The starting design is an antibody Fv directed at a Brix domain-containing protein from Candidatus Micrarchaeota. All structures and effects described here come from a structure prediction model rather than measurement, so real binding may differ.

Target sequence, possibly one domain of the protein: MYTTSRYASTETRELAKKMAKEKEEPYTARGKKTIDQLVDFARRKGEENITVVEEHEKKPTTFALIQIDELGRWKWKRG

Starting design: VH: EVQLVESGGGLIQPGGSLRLSCAASGLTDHIDYSSWVRQAPGKGLEWVSVIVTSVFVNYADSVKGRFTISRDNSKNTLYLQMNSLRAEDTAVYYCARDGYPDISWGQGTLVTVSS VL: DIQMTQSPSSLSASVGDRVTITCQASQDVGKYLNWYQQKPGKAPKLLIYDAKNLETGVPSRFSGSGSGTDFTFTISSLQPEDIATYYCQQYLGFKLTFGQGTRLEIK

The two are predicted to dock like this:
Amino acid sequence: MYTTSRYASTETRELAKKMAKEKEEPYTARGKKTIDQLVDFARRKGEENITVVEEHEKKPTTFALIQIDELGRWKWKRG
Amino acid sequence: EVQLVESGGGLIQPGGSLRLSCAASGLTDHIDYSSWVRQAPGKGLEWVSVIVTSVFVNYADSVKGRFTISRDNSKNTLYLQMNSLRAEDTAVYYCARDGYPDISWGQGTLVTVSS
Amino acid sequence: DIQMTQSPSSLSASVGDRVTITCQASQDVGKYLNWYQQKPGKAPKLLIYDAKNLETGVPSRFSGSGSGTDFTFTISSLQPEDIATYYCQQYLGFKLTFGQGTRLEIK
């Protein structure tokens, strides 16, 4: 599942949407969601991973990966 | 573990074209981006191009308009199409892939552009 | 394009010395700076990612610090196997730039 960091620029949101479409995975807007809320949403969609597109100076720059286990517990997988 | 093997290097005349390949093997969990980096003999590292999935590409100014990065997801292979080659393009070309948690590098392929 | 300037261009030090290499970006790159080691005939090896994070399997004598435009790479106690060329590399906006490199030799 794909989302962005909070307050992401249009360019970053559009990149996340395009990546989700290519991977045939869901996209969700970040908004004010906490990590737990993102995890709950991903689990309802049957997703085990969340890719967060992060930016600096309004430019998409890197990715952070959240890995979700069978019990709904989560951890960052780098970064 | 991810292993990367570059191929397609060789000797070419100025104005010629080559296509480099970078085949990935091993466990490739999640690869969001890949890049080409080159190193001229006795010189430093120079970034050439990046591809993010298949939806975003970027190039160094020195190669923009002459080089095209692409990928074939069915073959897990990265490509660099190099057109209008110049003597200053002579280098070892490395592919690099960020597969979380690690970045992997190939051993490089030599491109020599000379008359 | 963002220019990366390393200092010094070359360095000679003794085993056990503290070695410091600096890197300056022409604009704010946040934390998005990596440090690489390259030995002759080998591919580059990532040592430090995102300014200060030690890559897995890298000895703890290597460290990095800084953010924005000014970055520092340190070897706390130089070892014979640390003979290499070191590069900083920024990746803001997926447009990457390497510094010119620092050649490290042991006296």
């Amino acid at each position: 599942m794909y989302t962005t960091s909070r307050y992401a620029s249009t360019e970053t949101r559009e990149l996340a949407k395009k990546m989700a479409k290519e991977k045939e995975e869901p996209y969700t807007a970040r908004g004010k969601k906490t990590i737990d809320q993102l995890v709950d949403f991903a689990r309802r969609k049957g997703e085990e991973n969340i890719t967060v597109v992060e930016e600096h100076e309004k430019k998409p720059t890197t990715f952070a990966l959240i890995q979700i286990d069978e019990l709904g517990r989560w951890k960052w997988k780098r970064g | 573990e991810v292993q990367l093997v570059e191929s397609g290097g060789g000797l070419i005349q100025p104005g010629g074209s080559l296509r480099l390949s970078c085949a990935a093997s091993g466990l490739t969990d999640h690869i969001d981006y890949s890049s080409w980096v080159r190193q001229a003999p006795g010189k430093g590292l120079e970034w050439v191009s990046v591809i993010v999935t298949s939806v975003f590409v970027n190039y160094a100014d020195s190669v923009k308009g002459r080089f095209t990065i692409s990928r074939d997801n069915s073959k897990n292979t990265l490509y660099l199409q190099m057109n209008s080659l110049r003597a200053e393009d002579t280098a070892v070309y490395y592919c690099a892939r960020d597969g979380y948690p690690d970045i992997s590098w190939g051993q490089g392929t030599l491109v020599t552009v000379s008359s | 394009d963002i220019q990366m300037t390393q200092s010094p261009s070359s360095l000679s030090a003794s085993v056990g010395d503290r070695v410091t290499i600096t890197c300056q970006a022409s604009q704010d790159v946040g934390k998005y700076l990596n440090w690489y080691q390259q030995k002759p005939g080998k591919a580059p090896k990532l040592l430090i990612y995102d300014a200060k994070n030690l890559e897995t399997g890298v000895p703890s004598r290597f460290s990095g610090s800084g953010s924005g435009t000014d970055f520092t790479f340190t070897i706390s106690s130089l070892q014979p196997e640390d003979i290499a060329t070191y590069y900083c590399q920024q990746y803001l906006g997926f447009k990457l730039t390497f510094g010119q490199g620092t050649r490290l030799e042991i006296k």

Numbering runs sequentially along each chain, not by an antibody scheme. Heavy CDR-H2 lies against a target helix at Lys18, Met19 and Glu22, while CDR-H3 reaches target Phe63 and Arg78. The light chain covers target strand residues His56 and Pro60 through Phe63, with a hydrogen bond from the backbone of light Gly93 to target Thr61. This design is the first lead.

## Variant 1: heavy 102

Heavy Asp102→Gln, in CDR-H3, leaves predicted affinity about the same. Both side chains only graze target Arg78, so the negative charge seems to contribute little. The starting design remains the current lead.

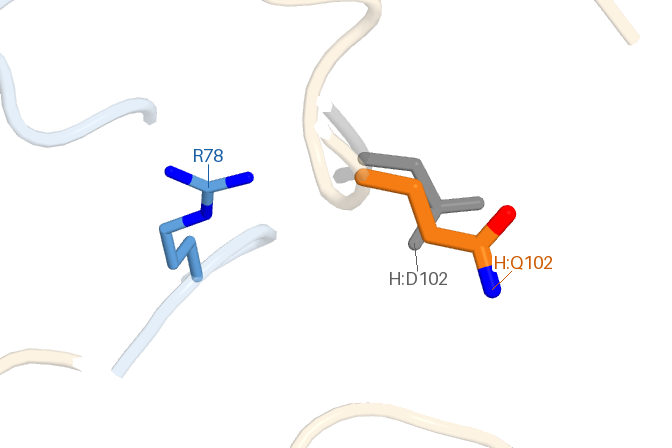
Heavy Asp102→Gln beside target Arg78, with the old side chain in gray, the new one in orange and target residues in blue. The close-ups each come from a single predicted structure, whose polar contacts are dashed; the discussion ignores those that don't recur across predictions.

## Variant 2: heavy 101

Heavy Pro101→His, in CDR-H3, is predicted to bind better and becomes the current lead. Proline rests against target Arg78 and hydrogen-bonds to it through the backbone, whereas histidine only brushes target Thr62 and Phe63. These contacts do not explain the gain, though removing proline's constraint may let the loop settle differently.

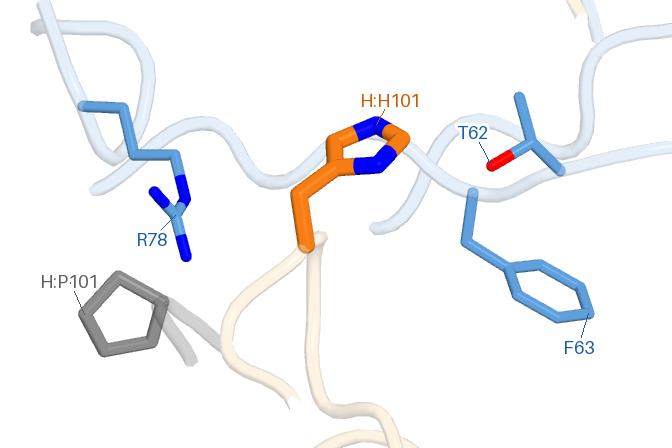
Heavy Pro101→His with target Thr62, Phe63 and Arg78, the old binder superimposed on the new pose.

## Variant 3: light 30

With light Gly30→Tyr, in CDR-L1, predicted affinity decreases. Glycine's backbone hydrogen bond to target His56 gives way to a ring that lies against His56 and Glu57 and hydrogen-bonds to the latter. Light Tyr32 gains a hydrogen bond to target His56, but light Asp28 loses its own. The added bulk may disturb the loop more than the new contacts repay.

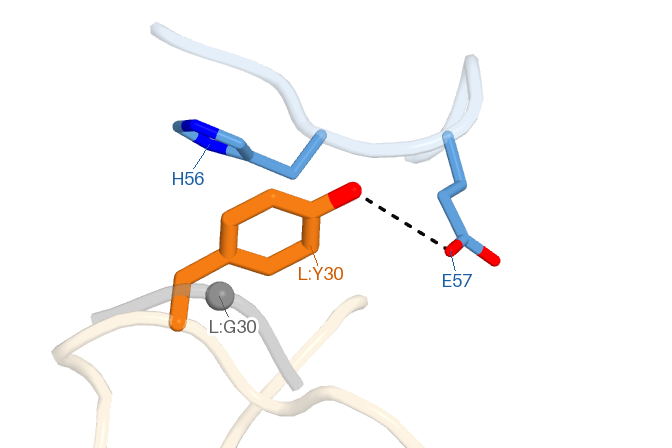
Light Gly30→Tyr with target His56 and Glu57.

## Variant 4: light 28

Light Asp28→Ile, in CDR-L1, is expected to be a weaker binder than the current lead. Aspartate hydrogen-bonds to target His56 but sits near the like charge of target Glu57. Isoleucine removes both interactions, and the backbone bond from light Gly30 to target His56 also goes. Relieving the repulsion apparently does not make up for these losses.

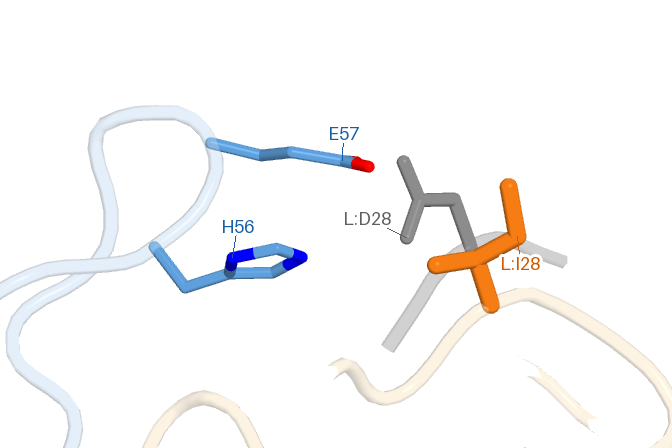
Light Asp28→Ile with target His56 and Glu57.

## Variant 5: light 93

Light Gly93→Glu, in CDR-L3, scores below the current lead. The backbone bond to target Thr61 survives, and glutamate adds contact with target Lys59. Elsewhere, heavy Asp32 gains a salt bridge to target Lys23, while heavy Val55 leaves target Glu22. The contacts offer no clear reason for the decline.

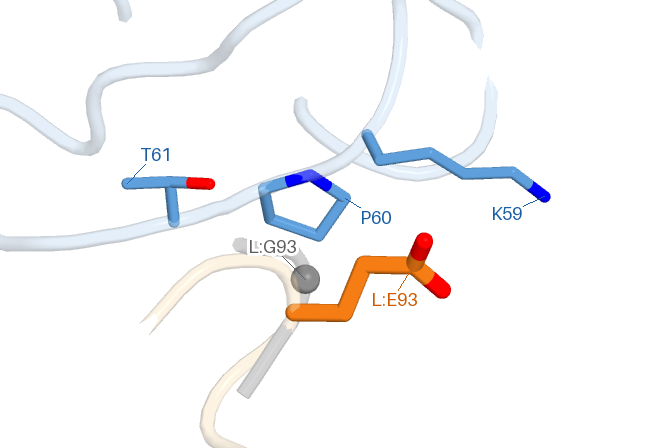
Light Gly93→Glu with target Lys59, Pro60 and Thr61.

## Variant 6: light 28, 91 and 92

Light Asp28→Tyr/Tyr91→Asn/Leu92→Asp, spanning CDR-L1 and CDR-L3, is predicted to bind far worse. Light Tyr28 meets target His56 without aspartate's hydrogen bond, and light Asn91 loses the ring's packing against target Thr61. Light Asp92 hydrogen-bonds to both target residues, but heavy Tyr100 comes away from target Phe63 and Ala64. Lost packing may outweigh the new polar contacts, though no single replacement can be blamed.

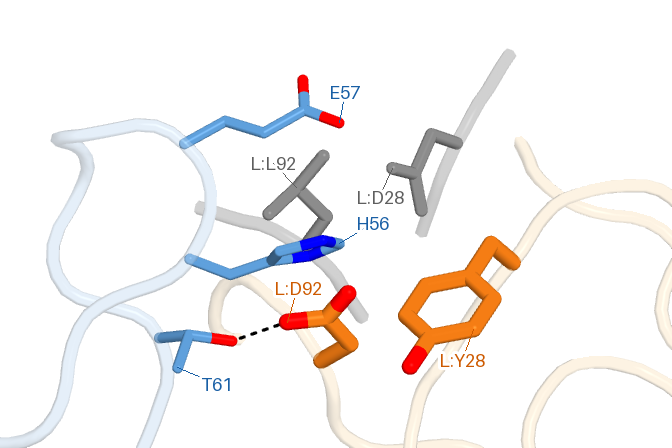
Light Leu92→Asp and Asp28→Tyr with target His56, Glu57 and Thr61.

## Variant 7: heavy 31 and 55, light 29

With heavy Ile31→Pro/Val55→Thr and light Val29→Thr, predicted affinity increases greatly, and all three replacements enter the current lead. In CDR-H1, proline keeps isoleucine's contacts with target Thr51 and Phe63. In CDR-H2, threonine stays against target Lys18 but not Glu22, and in CDR-L1 either residue only skims target His56.

Heavy Val52, Thr53 and Phe56 gain contact with target Leu15, Lys18 and Glu11, respectively, although the hydrogen bonds from heavy Thr53 to target Glu22 and light Asp28 to target His56 disappear. A closer fit along the helix, perhaps with a stiffer CDR-H1, could explain the gain, which belongs to the set as a whole.

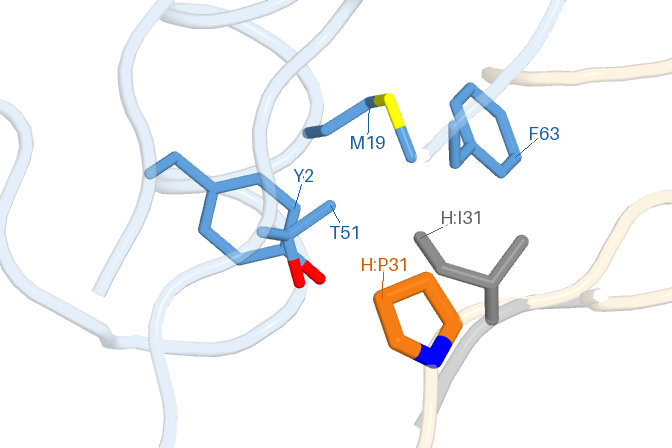
Heavy Ile31→Pro with target Tyr2, Met19, Thr51 and Phe63.

## Variant 8: heavy 52 and 53, light 93

Heavy Val52→Leu/Thr53→Asn with light Gly93→Thr scores far below the current lead. In the lead, the two CDR-H2 residues cover target Leu15, Lys18, Met19 and Phe63, and the glycine backbone bonds to target Thr61. The variant cannot be placed reliably, so its contacts are unknown. Crowding by the larger side chains is one possible cause.

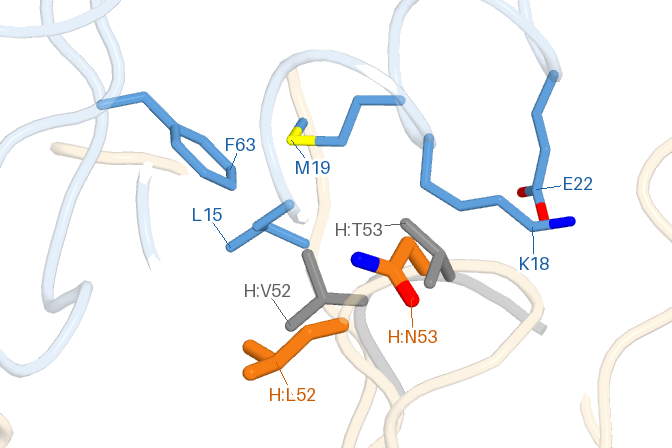
Heavy Val52→Leu/Thr53→Asn overlaid on the lead's pose, with target Leu15, Lys18, Met19, Glu22 and Phe63.

## Variant 9: heavy 54

Predicted affinity decreases with heavy Ser54→Gly in CDR-H2. Serine hydrogen-bonds to target Glu22 through both backbone and side chain, and glycine keeps only the backbone interaction. The hydroxyl probably matters as a partner for the carboxylate, and glycine may also loosen the loop.

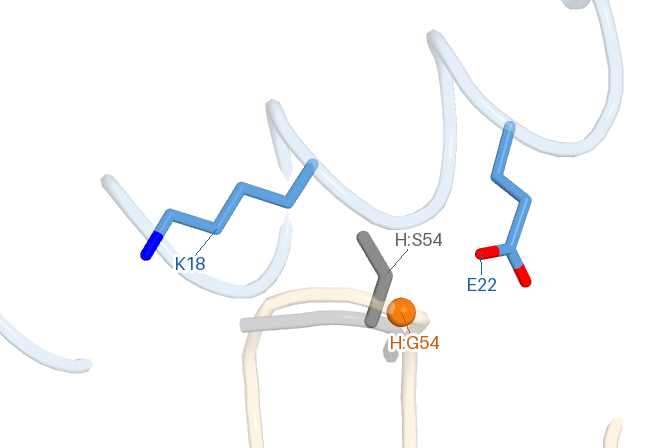
Heavy Ser54→Gly with target Lys18 and Glu22.

## Variant 10: heavy 52

Heavy Val52→Trp, in CDR-H2, is expected to be a much weaker binder. Valine fits against a hydrophobic patch of target Leu15, Met19 and Phe63. Tryptophan keeps these contacts and extends to target Thr61 and Thr62, while light Gly93 and Phe94 lose their hold on Thr61. The large ring appears to displace CDR-L3 from the strand, so touching more of the target need not help.

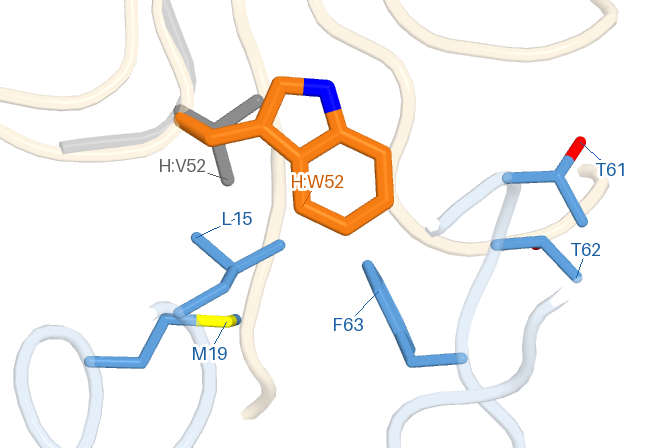
Heavy Val52→Trp with target Leu15, Met19, Thr61, Thr62 and Phe63.

## Variant 11: light 30

Light Gly30→Asp scores about level with the current lead and is not kept. Glycine now has only marginal contact with target His56, and aspartate settles against that residue. This CDR-L1 position seems to accept a small side chain without profiting from it.

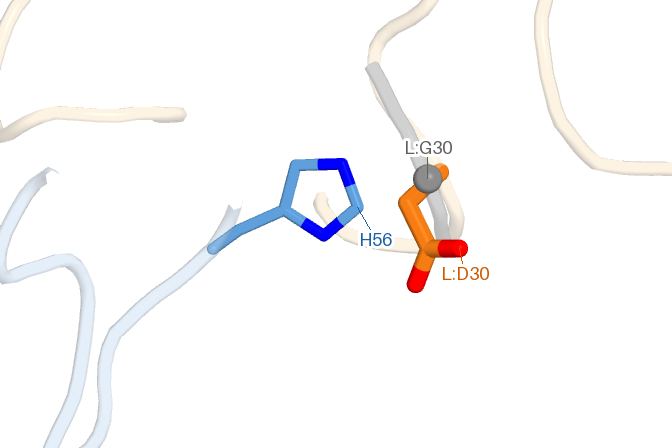
Light Gly30→Asp with target His56.

## Variant 12: heavy 53 and 100, light 92

Combining heavy Thr53→His/Tyr100→Asp with light Leu92→Thr gives a variant predicted to bind far worse. In the lead, the threonine meets target Lys18 and Met19, the tyrosine covers target Phe63, Ala64 and Leu65, and the leucine rests on target His56. No dependable arrangement emerges for the variant. A charge facing that nonpolar strand surface could be costly, but its effect is not isolated.

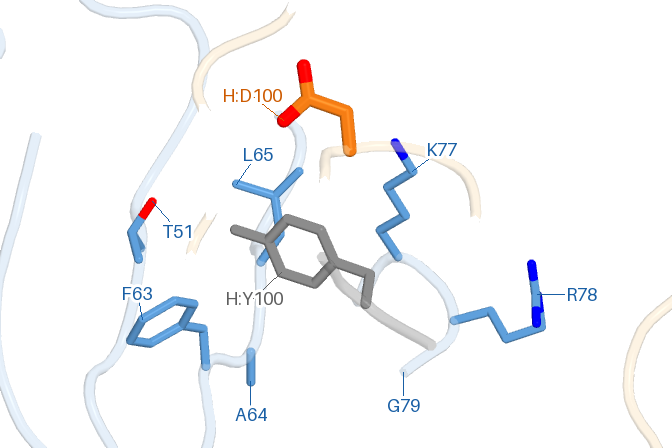
Heavy Tyr100→Asp overlaid on the lead's pose, with target residues including Phe63, Ala64 and Leu65.

## Variant 13: heavy 100, light 49 and 94

Predicted affinity decreases sharply with heavy Tyr100→Trp and light Tyr49→Ile/Phe94→Val. Tryptophan keeps target Phe63 and Ala64 but misses Leu65, and the framework isoleucine loses a faint contact with target Arg78. In CDR-L3, valine reaches target Thr61 but not Pro60 or Phe63. Heavy Ser54 also loses its side-chain bond to target Glu22. Thinner hydrophobic coverage is a plausible shared cause.

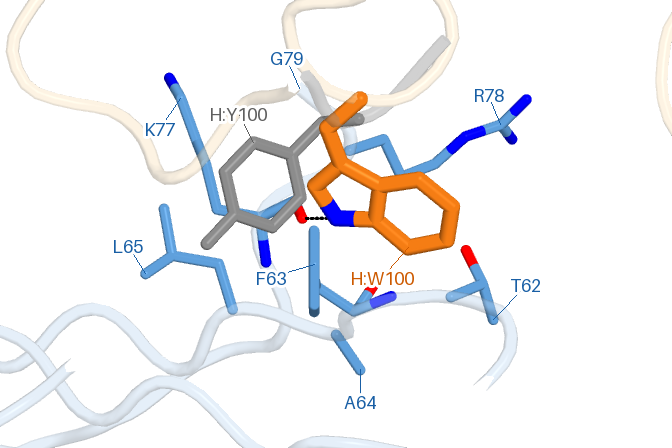
Heavy Tyr100→Trp with target Thr62 through Leu65 and Lys77 through Gly79.

## Variant 14: heavy 100, light 28 and 93

Heavy Tyr100→Lys with light Asp28→Trp/Gly93→Ala scores far below the current lead. Lysine leaves target Phe63 and Ala64, lying against Asn49 and Leu65 and hydrogen-bonding to Thr51. Light Trp28 meets target His56, and light Ala93 retains a backbone bond to target Thr61. The antibody shifts, taking heavy Pro31 off target Thr51 and Phe63. Loss of this nonpolar seating may explain the combined result.

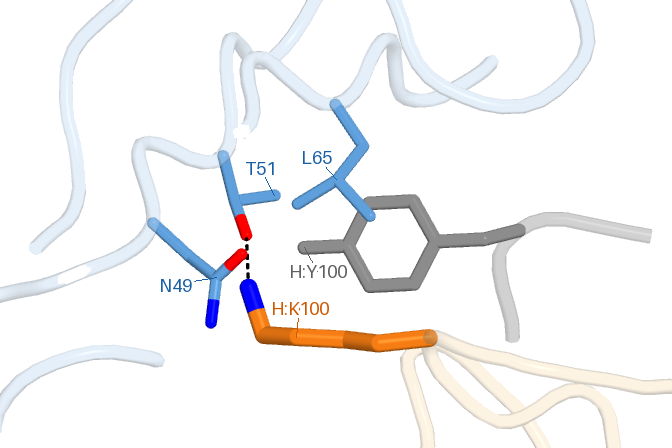
Heavy Tyr100→Lys with target Asn49, Thr51 and Leu65, the old binder superimposed on the new pose.

## Variant 15: heavy 33 and 56, light 28

Heavy Tyr33→Val/Phe56→Gly with light Asp28→Asn is expected to be a much weaker binder. Valine makes fuller contact with target Phe63, and asparagine removes the like charge near target Glu57. Glycine, however, cannot replace the CDR-H2 ring that spans target Glu11, Leu15 and Pro60, and heavy Thr55 slips off target Lys18. The missing ring is a likely contributor, though it is not tested alone.

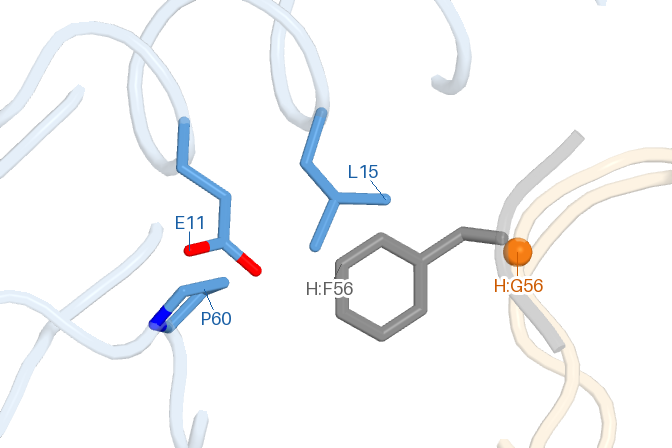
Heavy Phe56→Gly with target Glu11, Leu15 and Pro60.

## Variant 16: heavy 33

Heavy Tyr33→Asp, in CDR-H1, is predicted to bind far worse. The variant has no trustworthy placement, and tyrosine's glancing contact with target Phe63 hardly explains so large a loss. The ring may support the neighboring loops, or a charge may be poorly tolerated near the hydrophobic patch.

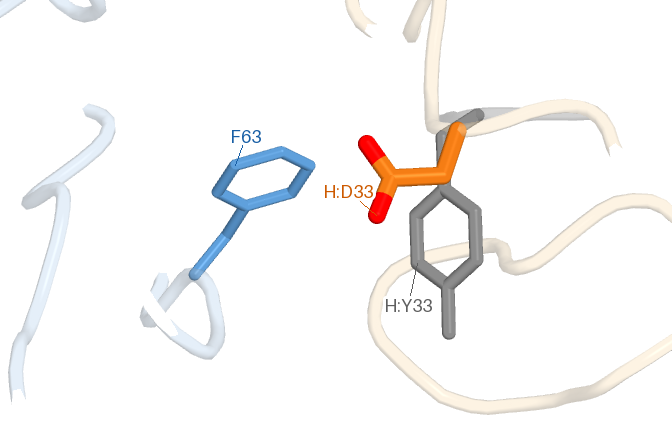
Heavy Tyr33→Asp overlaid on the lead's pose, with target Phe63.

## Variant 17: heavy 100

With heavy Tyr100→Leu, in CDR-H3, predicted affinity increases, and the replacement is kept. Leucine preserves the contacts with target Phe63, Ala64 and Leu65 and adds Lys77. The site evidently does not require an aromatic ring, and a compact nonpolar side chain may fit it more closely.

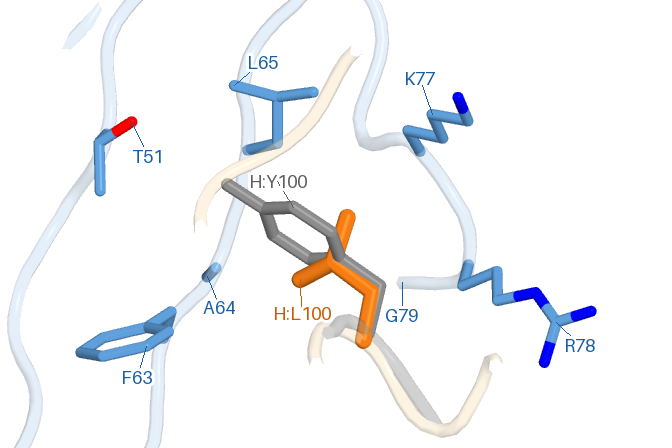
Heavy Tyr100→Leu with target residues including Phe63, Ala64, Leu65 and Lys77.

## The final design

Variant 17 is the best overall and is predicted to bind far better than the start, with a confidently modelled interface. It carries heavy Ile31→Pro/Val55→Thr/Tyr100→Leu/Pro101→His and light Val29→Thr.

Final sequence: VH: EVQLVESGGGLIQPGGSLRLSCAASGLTDHPDYSSWVRQAPGKGLEWVSVIVTSTFVNYADSVKGRFTISRDNSKNTLYLQMNSLRAEDTAVYYCARDGLHDISWGQGTLVTVSS VL: DIQMTQSPSSLSASVGDRVTITCQASQDTGKYLNWYQQKPGKAPKLLIYDAKNLETGVPSRFSGSGSGTDFTFTISSLQPEDIATYYCQQYLGFKLTFGQGTRLEIK

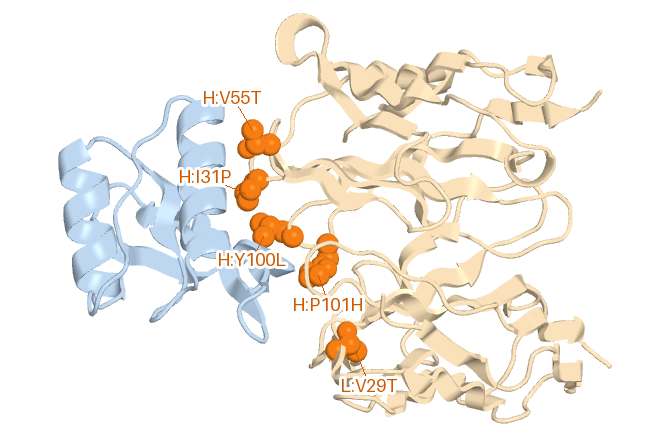
The final complex, with the target in pale blue, the binder in pale orange and side chains that differ from the start as orange spheres.

## What the predictions favor

The predictions favor well-fitted nonpolar side chains around target Phe63: leucine at heavy 100, alongside heavy Pro31 and light Phe94. Along the target helix, they favor a small hydrophobic residue at heavy 52, a hydroxyl at heavy 54 for target Glu22, and probably a ring at heavy 56, with heavy Thr53 and Thr55 against target Lys18. Histidine is preferred to proline at heavy 101.

Light Tyr32, Tyr91 and Leu92 cover target His56 and Thr61, beside the backbone bond from light Gly93. The final model also has salt bridges from heavy Asp29, heavy Arg71 and light Glu55 to target Lys77, Glu22 and Arg78, respectively, though no variant tests them.

Single replacements argue against large rings at heavy 52 or light 30, acidic residues at heavy 33 or light 93, glycine at heavy 54 and isoleucine at light 28. Combined replacements suggest, less firmly, avoiding a charge at heavy 100 and keeping the rings at heavy 56, light 91 and light 94.